The target is a bacterial CoA-binding domain-containing protein.

Target sequence: MALDDQIHELLKTAHTIGVVGLSSKSWRPSYDVAAYLRSVGYTIVPINPQVDEVLGMKSYPDLLTAAREHPIEIVDVFRKPEFVPEIVEQAITVQAKALWLQLGVIHREAAQRAHAAGLIVVMDRCLKVEHRHWRESEERGS

Starting minibinder sequence: MEFLSREELEDFVEFYARDYIIETRRYGKVSKEEVKNYVKKEMKEKNVGYSENDLDEFIEKFFEQ

The two are predicted to dock like this:
């Protein structure tokens, strides 16, 4: 199955997205993308140890803690590449379906580790952009 | 209105310039003015201030990569 088909199936079937590095500053891309995904029907679970709340939702210090209360399916990452390996290990532990490394987040070894563990891996792409592209393809408006 | 530091503006430009190219599905046919206008639109929507000179610098840097 081509990656774009995997992405569309993932976006169609997933409900809960853990957003790692979700900023409380509304101008930051992580906030922008999370707000969009919430507006189109996903449950957003903020992962940021520096704040208690983002977008009116409880923030968790890590994926392990969040997973005790939420069935996290997509792990959406807005962190520097050096933090990706530890996020991958947590994503595997909580049995996420997918690891999504946002625009500019590139770590090939960690991505290979996640892939070998059975996760769908998307790297250096934006969930908001891909969701819009998928919705455009569904509408068949051109 | 929050005013973006030089470093914050650079990060903002890098993200939204790439976002524009990918969303419009353009491959090297995007003008600097189109990208700059999109980034300014995003900053306006997000109610942030910035240095025009720094914006111009980071737009130039983006296209030189």
């Amino acid at each position: 199955m081509a990656l774009d088909d995997q992405i569309h199936e993932l976006l169609k079937t997933a409900h809960t997205i853990g957003v790692v590095g979700l900023s409380s500053k509304s101008w930051r891309p992580s906030y922008d993308v999370a707000a969009y995904l919430r507006s189109v029907g996903y449950t957003i679970v903020p992962i940021n140890p520096q704040v208690d709340e983002v977008l009116g939702m409880k923030s968790y210090p890590d994926l392990l803690t969040a997973a005790r209360e939420h069935p996290i399916e997509i792990v959406d990452v807005f962190r520097k590449p050096e933090f990706v390996p530890e996020i991958v290990e947590q994503a595997i532990t909580v049995q996420a379906k997918a690891l999504w490394l946002q625009l500019g987040v590139i770590h090939r070894e960690a991505a290979q580790r996640a892939h070998a563990a059975g996760l769908i891996v998307v790297m250096d792409r934006c969930l908001k952009v891909e969701h819009r592209h998928w919705r455009e393809s569904e509408e068949r408006g051109s | 209105m929050e005013f973006l530091s030089r470093e914050e503006l650079e990060d903002f430009v890098e993200f939204y310039a790439r976002d524009y190219i990918i969303e419009t599905r353009r491959y090297g046919k995007v003008s600097k003015e189109e990208v700059k206008n999109y980034v300014k639109k995003e900053m306006k929507e997000k109610n942030v201030g910035y240095s025009e000179n720094d914006l111009d610098e980071f737009i130039e840097k983006f296209f030189e990569q």

All structures and binding outcomes described here are computed, not measured.

## Design 1: L4V

After L4V, the binder is predicted to hold the target more loosely than the template, the best sequence so far and initially the starting one. Both leucine and valine at this loop position rest against target Trp27. The smaller valine probably covers the indole ring less well, and Leu4 stays.

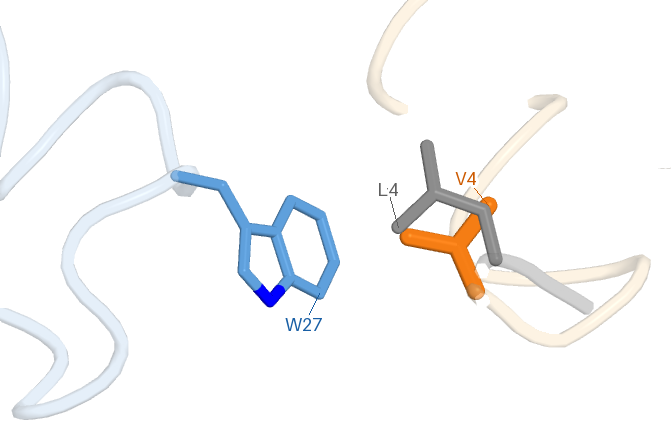
L4V beside target Trp27, with the old side chain gray, the new one orange and the target blue. Dashes in these pictures mark polar contacts in a single prediction; the text counts only contacts that most of the models share.

## Design 2: F15Q + V48W

Following F15Q + V48W, modelled binding is far weaker. In the template, Phe15 in helix 1 touches target Pro29 and Leu103, while loop residue Val48 meets target Trp27. The variant cannot be placed reliably on the target, so its contacts are unknown, and this pair alone cannot show which replacement is responsible.

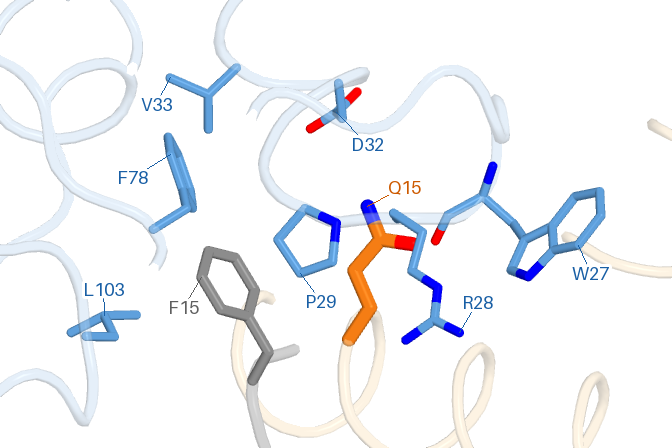
F15Q with nearby target residues, including Pro29, Phe78 and Leu103.

## Design 3: R18K

In predicted binding, R18K is an improvement over the template. Arg18 in helix 1 lies against target Leu103. Lysine keeps that contact and adds a salt bridge to target Asp124. Since both side chains are positive, the gain probably comes from better placement of the charge. R18K enters the template.

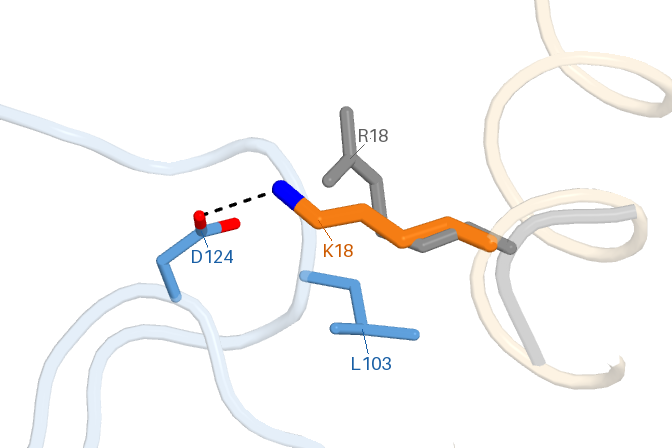
R18K beside target Leu103 and Asp124.

## Design 4: R25F

R25F appears to impair binding in the prediction. The binder's loop residue Arg25 leans on target His133, hydrogen-bonds to it and pairs with target Glu136, although it also sits near the like-charged target Arg140. Phenylalanine makes no lasting contact, which suggests that a ring cannot stand in for these polar interactions.

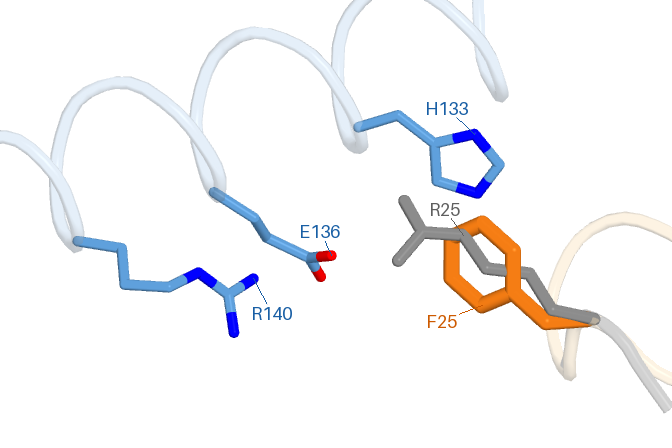
R25F near target His133, Glu136 and Arg140.

## Design 5: R25G

If the binder takes on R25G, its engagement with the target is expected to suffer. Glycine also gives up the contacts with target His133 and Glu136. A bulky residue and a minimal one both fall short, so in this template the loss of arginine is the likely cause.

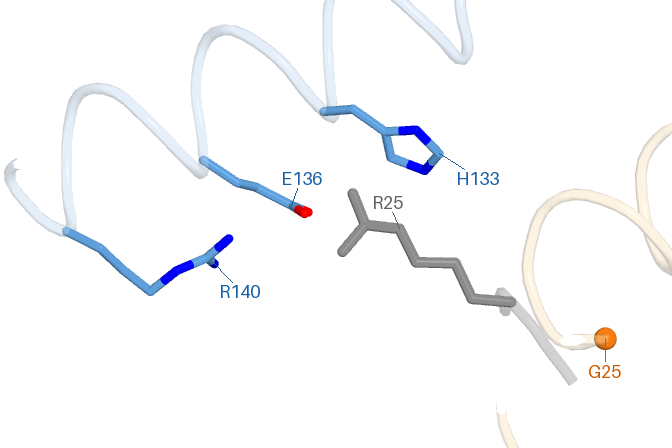
R25G near target His133, Glu136 and Arg140.

## Design 6: D19Y

After D19Y, the binder is predicted to grip the target far more tightly than the template does. Asp19 in helix 1 only grazes target Leu103, Cys126 and Val129, whereas tyrosine settles against target Cys126, Lys128 and Val129. Its ring plausibly covers nonpolar surface that a short, charged side chain suits poorly.

Nearby, binder Glu23 gains packing against target Arg132 and a hydrogen bond to target His133. D19Y is carried forward.

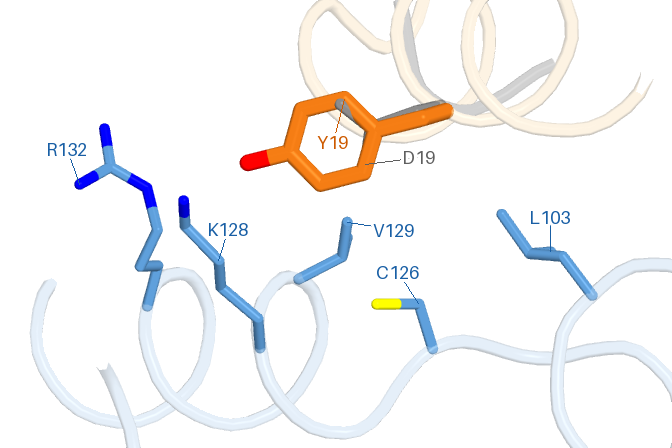
D19Y among target Leu103, Cys126, Lys128, Val129 and Arg132.

## Design 7: F15W + K46L

Following F15W + K46L, computed binding is weaker. Trp15 keeps target Pro29 and Leu103 but trades Phe78 for Val33 and Cys126. In helix 2, Leu46 still touches target Trp27 but loses lysine's packing and salt bridge with target Asp32. Binder Arg25 and Glu42 no longer sit near like charges, evidently without enough benefit. The larger ring, the missing bridge or both could explain the decline.

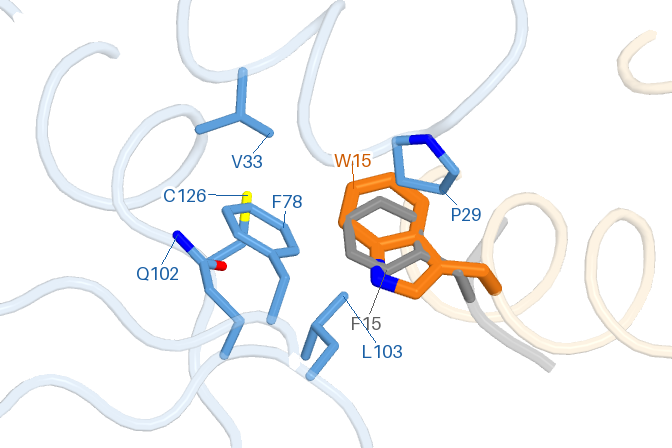
F15W with target residues including Pro29, Val33, Phe78, Leu103 and Cys126.

## Design 8: E2N

For predicted binding, E2N is neither a gain nor a loss. Loop residue Glu2 forms a salt bridge with target Lys25 and both touches and hydrogen-bonds to target Trp27. Asparagine merely brushes Trp27. These contacts near the binder's terminus seem to contribute little, and the template is unchanged.

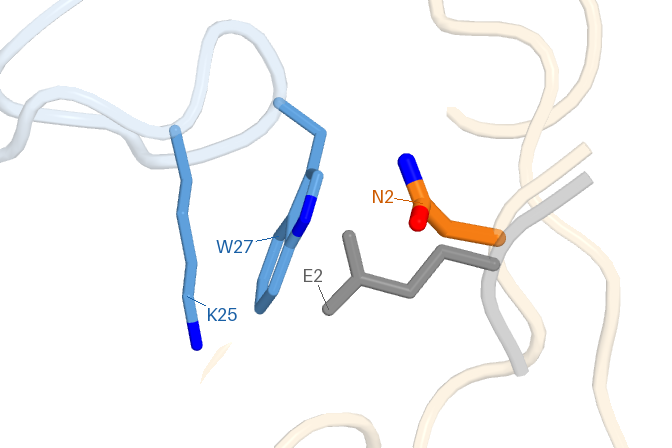
E2N near target Lys25 and Trp27.

## Design 9: E8N + R25G

E8N + R25G appears to leave modelled binding unchanged. In helix 1, Asn8 stays against target Trp27 but exchanges glutamate's salt bridges with target Lys25 and Arg28 for a hydrogen bond to Arg28. Gly25 again loses target His133 and Glu136. Meanwhile, binder Ile22 gains packing with target Leu103, and binder Glu23 loses its packing with target Arg132.

R25G alone is harmful in design 5, so either E8N compensates or the Tyr19 template depends less on Arg25. Neither replacement is kept.

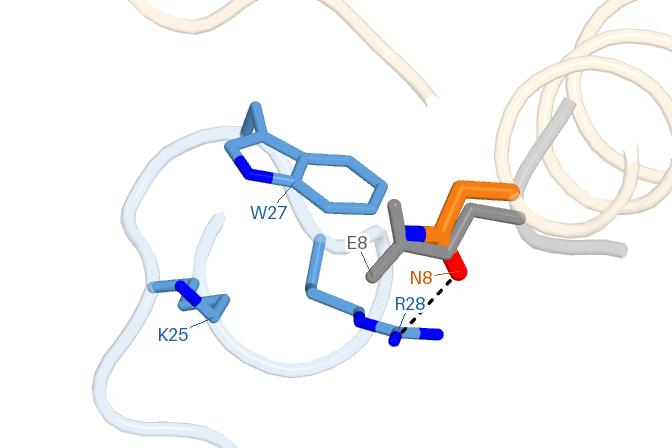
E8N beside target Lys25, Trp27 and Arg28.

## Design 10: E2P + Y16F

With E2P + Y16F, engagement with the target is expected to be impaired. Pro2 loses glutamate's contacts with target Lys25 and Trp27. In helix 1, Phe16 touches target Pro29 and Asp32 but lacks the hydroxyl through which tyrosine hydrogen-bonds to Asp32. Given the tolerance of E2N, that bond is the likelier cause, though this pair cannot establish it.

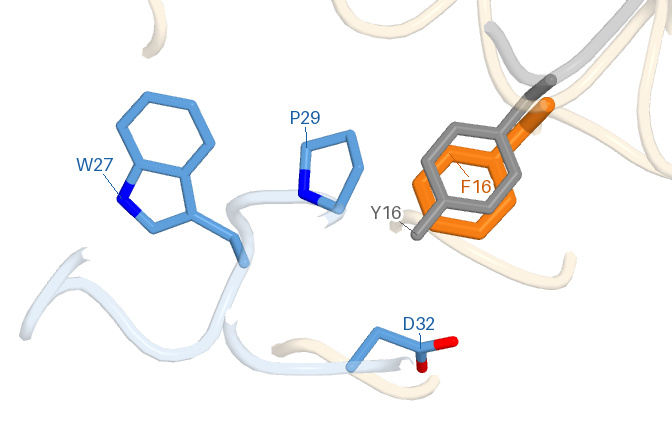
Y16F beside target Trp27, Pro29 and Asp32.

## Design 11: V48W

After V48W, the binder's predicted hold is far looser than the template's. Tryptophan still meets target Trp27 and adds a hydrogen bond to target Ser26, while binder Asp11 gains a salt bridge to target Arg28. Binder Glu2 loses its contacts, but design 8 suggests that these are dispensable.

The contacts therefore do not explain so large a drop, although the bulky ring may strain the packing around Trp27. V48W could also account for design 2, which leaves the effect of F15Q unknown.

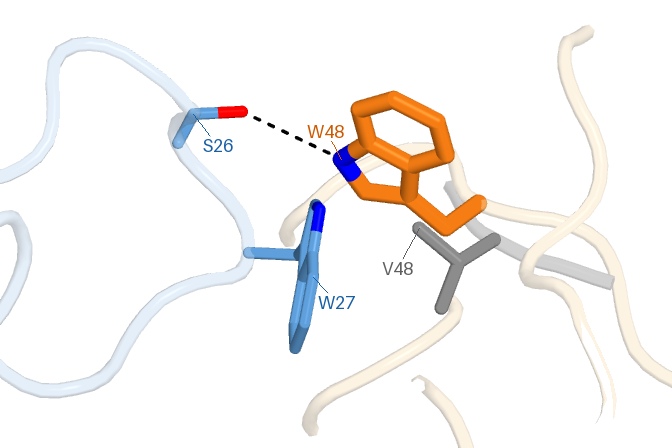
V48W beside target Ser26 and Trp27.

## Design 12: L4I + E7K

Following L4I + E7K, the binder is computed to bind about as strongly as before. Ile4 maintains the contact with target Trp27. Reversing the charge of Glu7 in helix 1 removes a salt bridge to target Lys80, and Lys7 finds no regular partner. The bridge seems minor, unless the two replacements offset each other. The template stands.

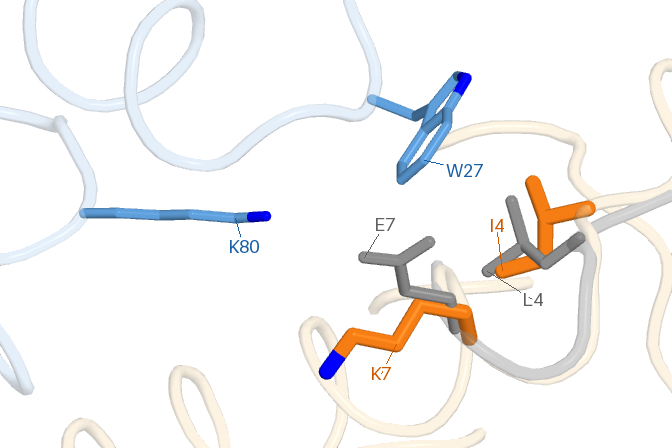
L4I + E7K near target Trp27 and Lys80.

## Design 13: E2P

In predicted binding, E2P is neither better nor worse than the template, and it is not adopted. Proline gives up the contacts with target Lys25 and Trp27 at no evident cost. This points to Y16F, and probably its lost hydrogen bond, as the source of the decline in design 10.

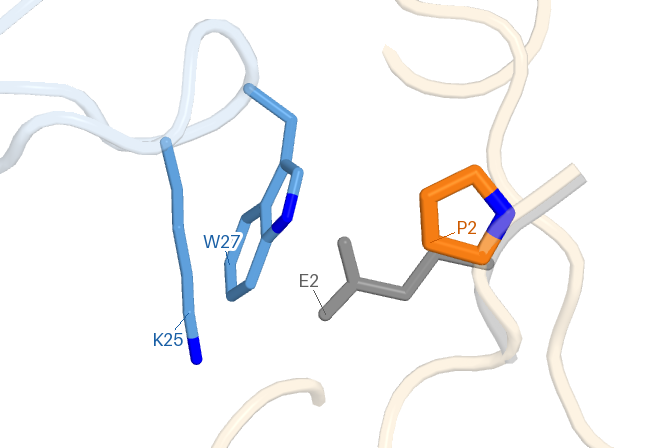
E2P near target Lys25 and Trp27.

## Design 14: M1Q

M1Q appears to have no effect on computed binding. Neither methionine nor glutamine at the binder's first position makes sustained contact with the target, so there is little to gain or lose. Met1 stays.

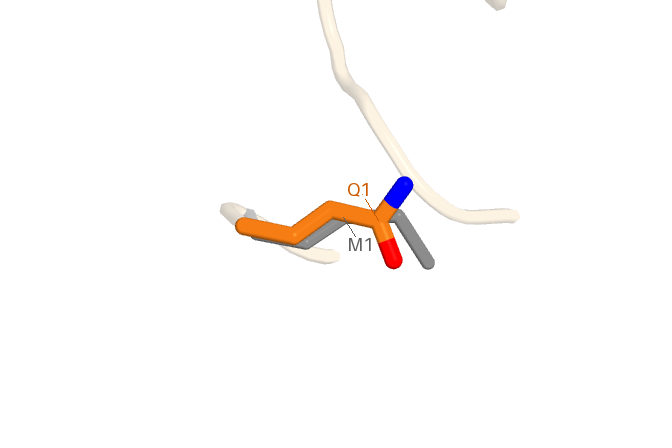
M1Q, with no target residue close enough to be drawn.

## Design 15: L4I

If the binder takes on L4I alone, its engagement is expected to be preserved. Isoleucine rests on target Trp27 as leucine does. It branches like valine but matches leucine in size, so the loss in design 1 probably reflects size. The result also suggests that E7K is roughly neutral in design 12. Leu4 is retained.

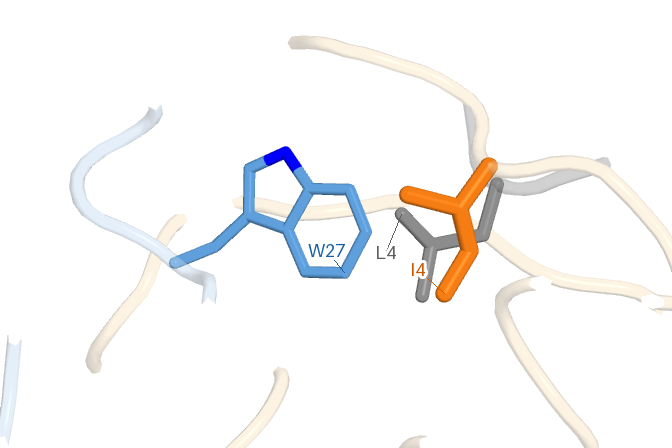
L4I beside target Trp27.

## Design 16: I22A + V30A

After I22A + V30A, the binder is predicted to hold the target more tightly than the template does. Ile22 in helix 1 only skims target Leu103, Val129 and His133, and alanine remains in marginal contact with Val129 and His133. Loop position 30 has no consistent target contact before or after.

Binder Arg25 is no longer close to target Arg140, which may ease repulsion, but the contacts offer no clear explanation. Both replacements enter the template, and neither can be credited alone.

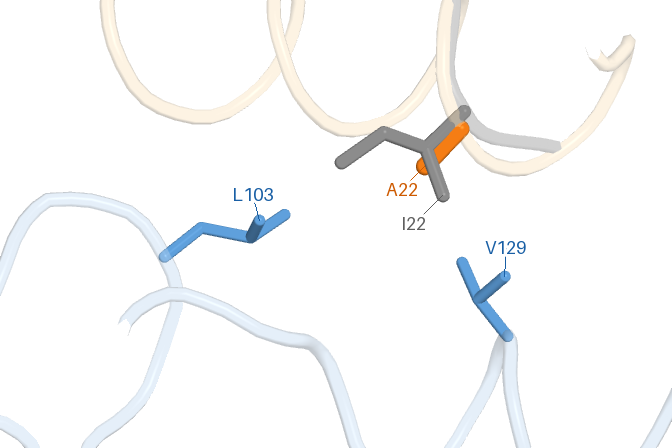
I22A near target Leu103 and Val129.

## Design 17: E2D + K46R

Following E2D + K46R, modelled binding is about as strong as before. The shorter Asp2 loses the bridge to target Lys25 and scarcely reaches target Trp27. Arg46 no longer packs against target Asp32, but it keeps the salt bridge to that residue and the contact with Trp27. This is consistent with positive charge being useful at position 46. Neither replacement is adopted.

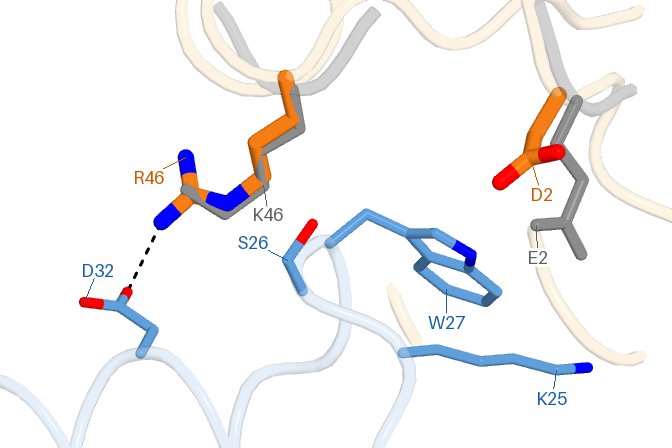
E2D + K46R near target Lys25, Ser26, Trp27 and Asp32.

## The resulting binder

The best binder overall is design 16, which carries R18K + D19Y + I22A + V30A. It is predicted to bind far better than the starting sequence, and its interface is modelled with confidence.

Final sequence: MEFLSREELEDFVEFYAKYYIAETRRYGKASKEEVKNYVKKEMKEKNVGYSENDLDEFIEKFFEQ

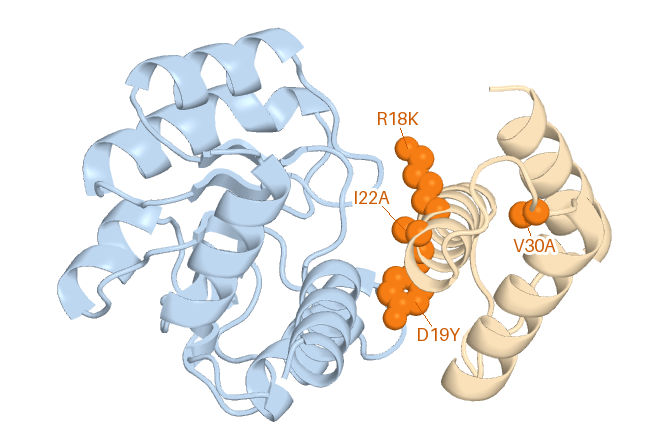
The final complex, with the target pale blue, the binder pale orange and the side chains that differ from the start shown as orange spheres.

## What the target asks of a binder

Along helix 1, the predictions favor tyrosine at position 19 against target Cys126, Lys128 and Val129, and lysine at position 18 paired with target Asp124. They also support keeping Tyr16, whose hydroxyl reaches target Asp32. Phe15 on target Pro29, Phe78 and Leu103 is the prudent choice, although it is never varied alone. Alanines at positions 22 and 30 are favored as a pair.

Around target Trp27, the predictions favor a leucine-sized aliphatic residue at position 4, the compact valine at 48 and probably a positive side chain at 46 that can reach target Asp32. Binder Phe12 on target Trp27 and binder Glu23 on target Arg132 and His133 also belong to the interface, but remain untested.

The replacements to avoid are tryptophan at 48 above all, then valine at 4, probably phenylalanine at 16, and the pair F15W + K46L. Arg25 is safest kept, though its value may depend on the rest of the sequence. Positions 1, 2 and 7 tolerate the replacements tried, even though Glu2 and Glu7 form salt bridges: a contact that is visible in a model does not necessarily add to predicted binding.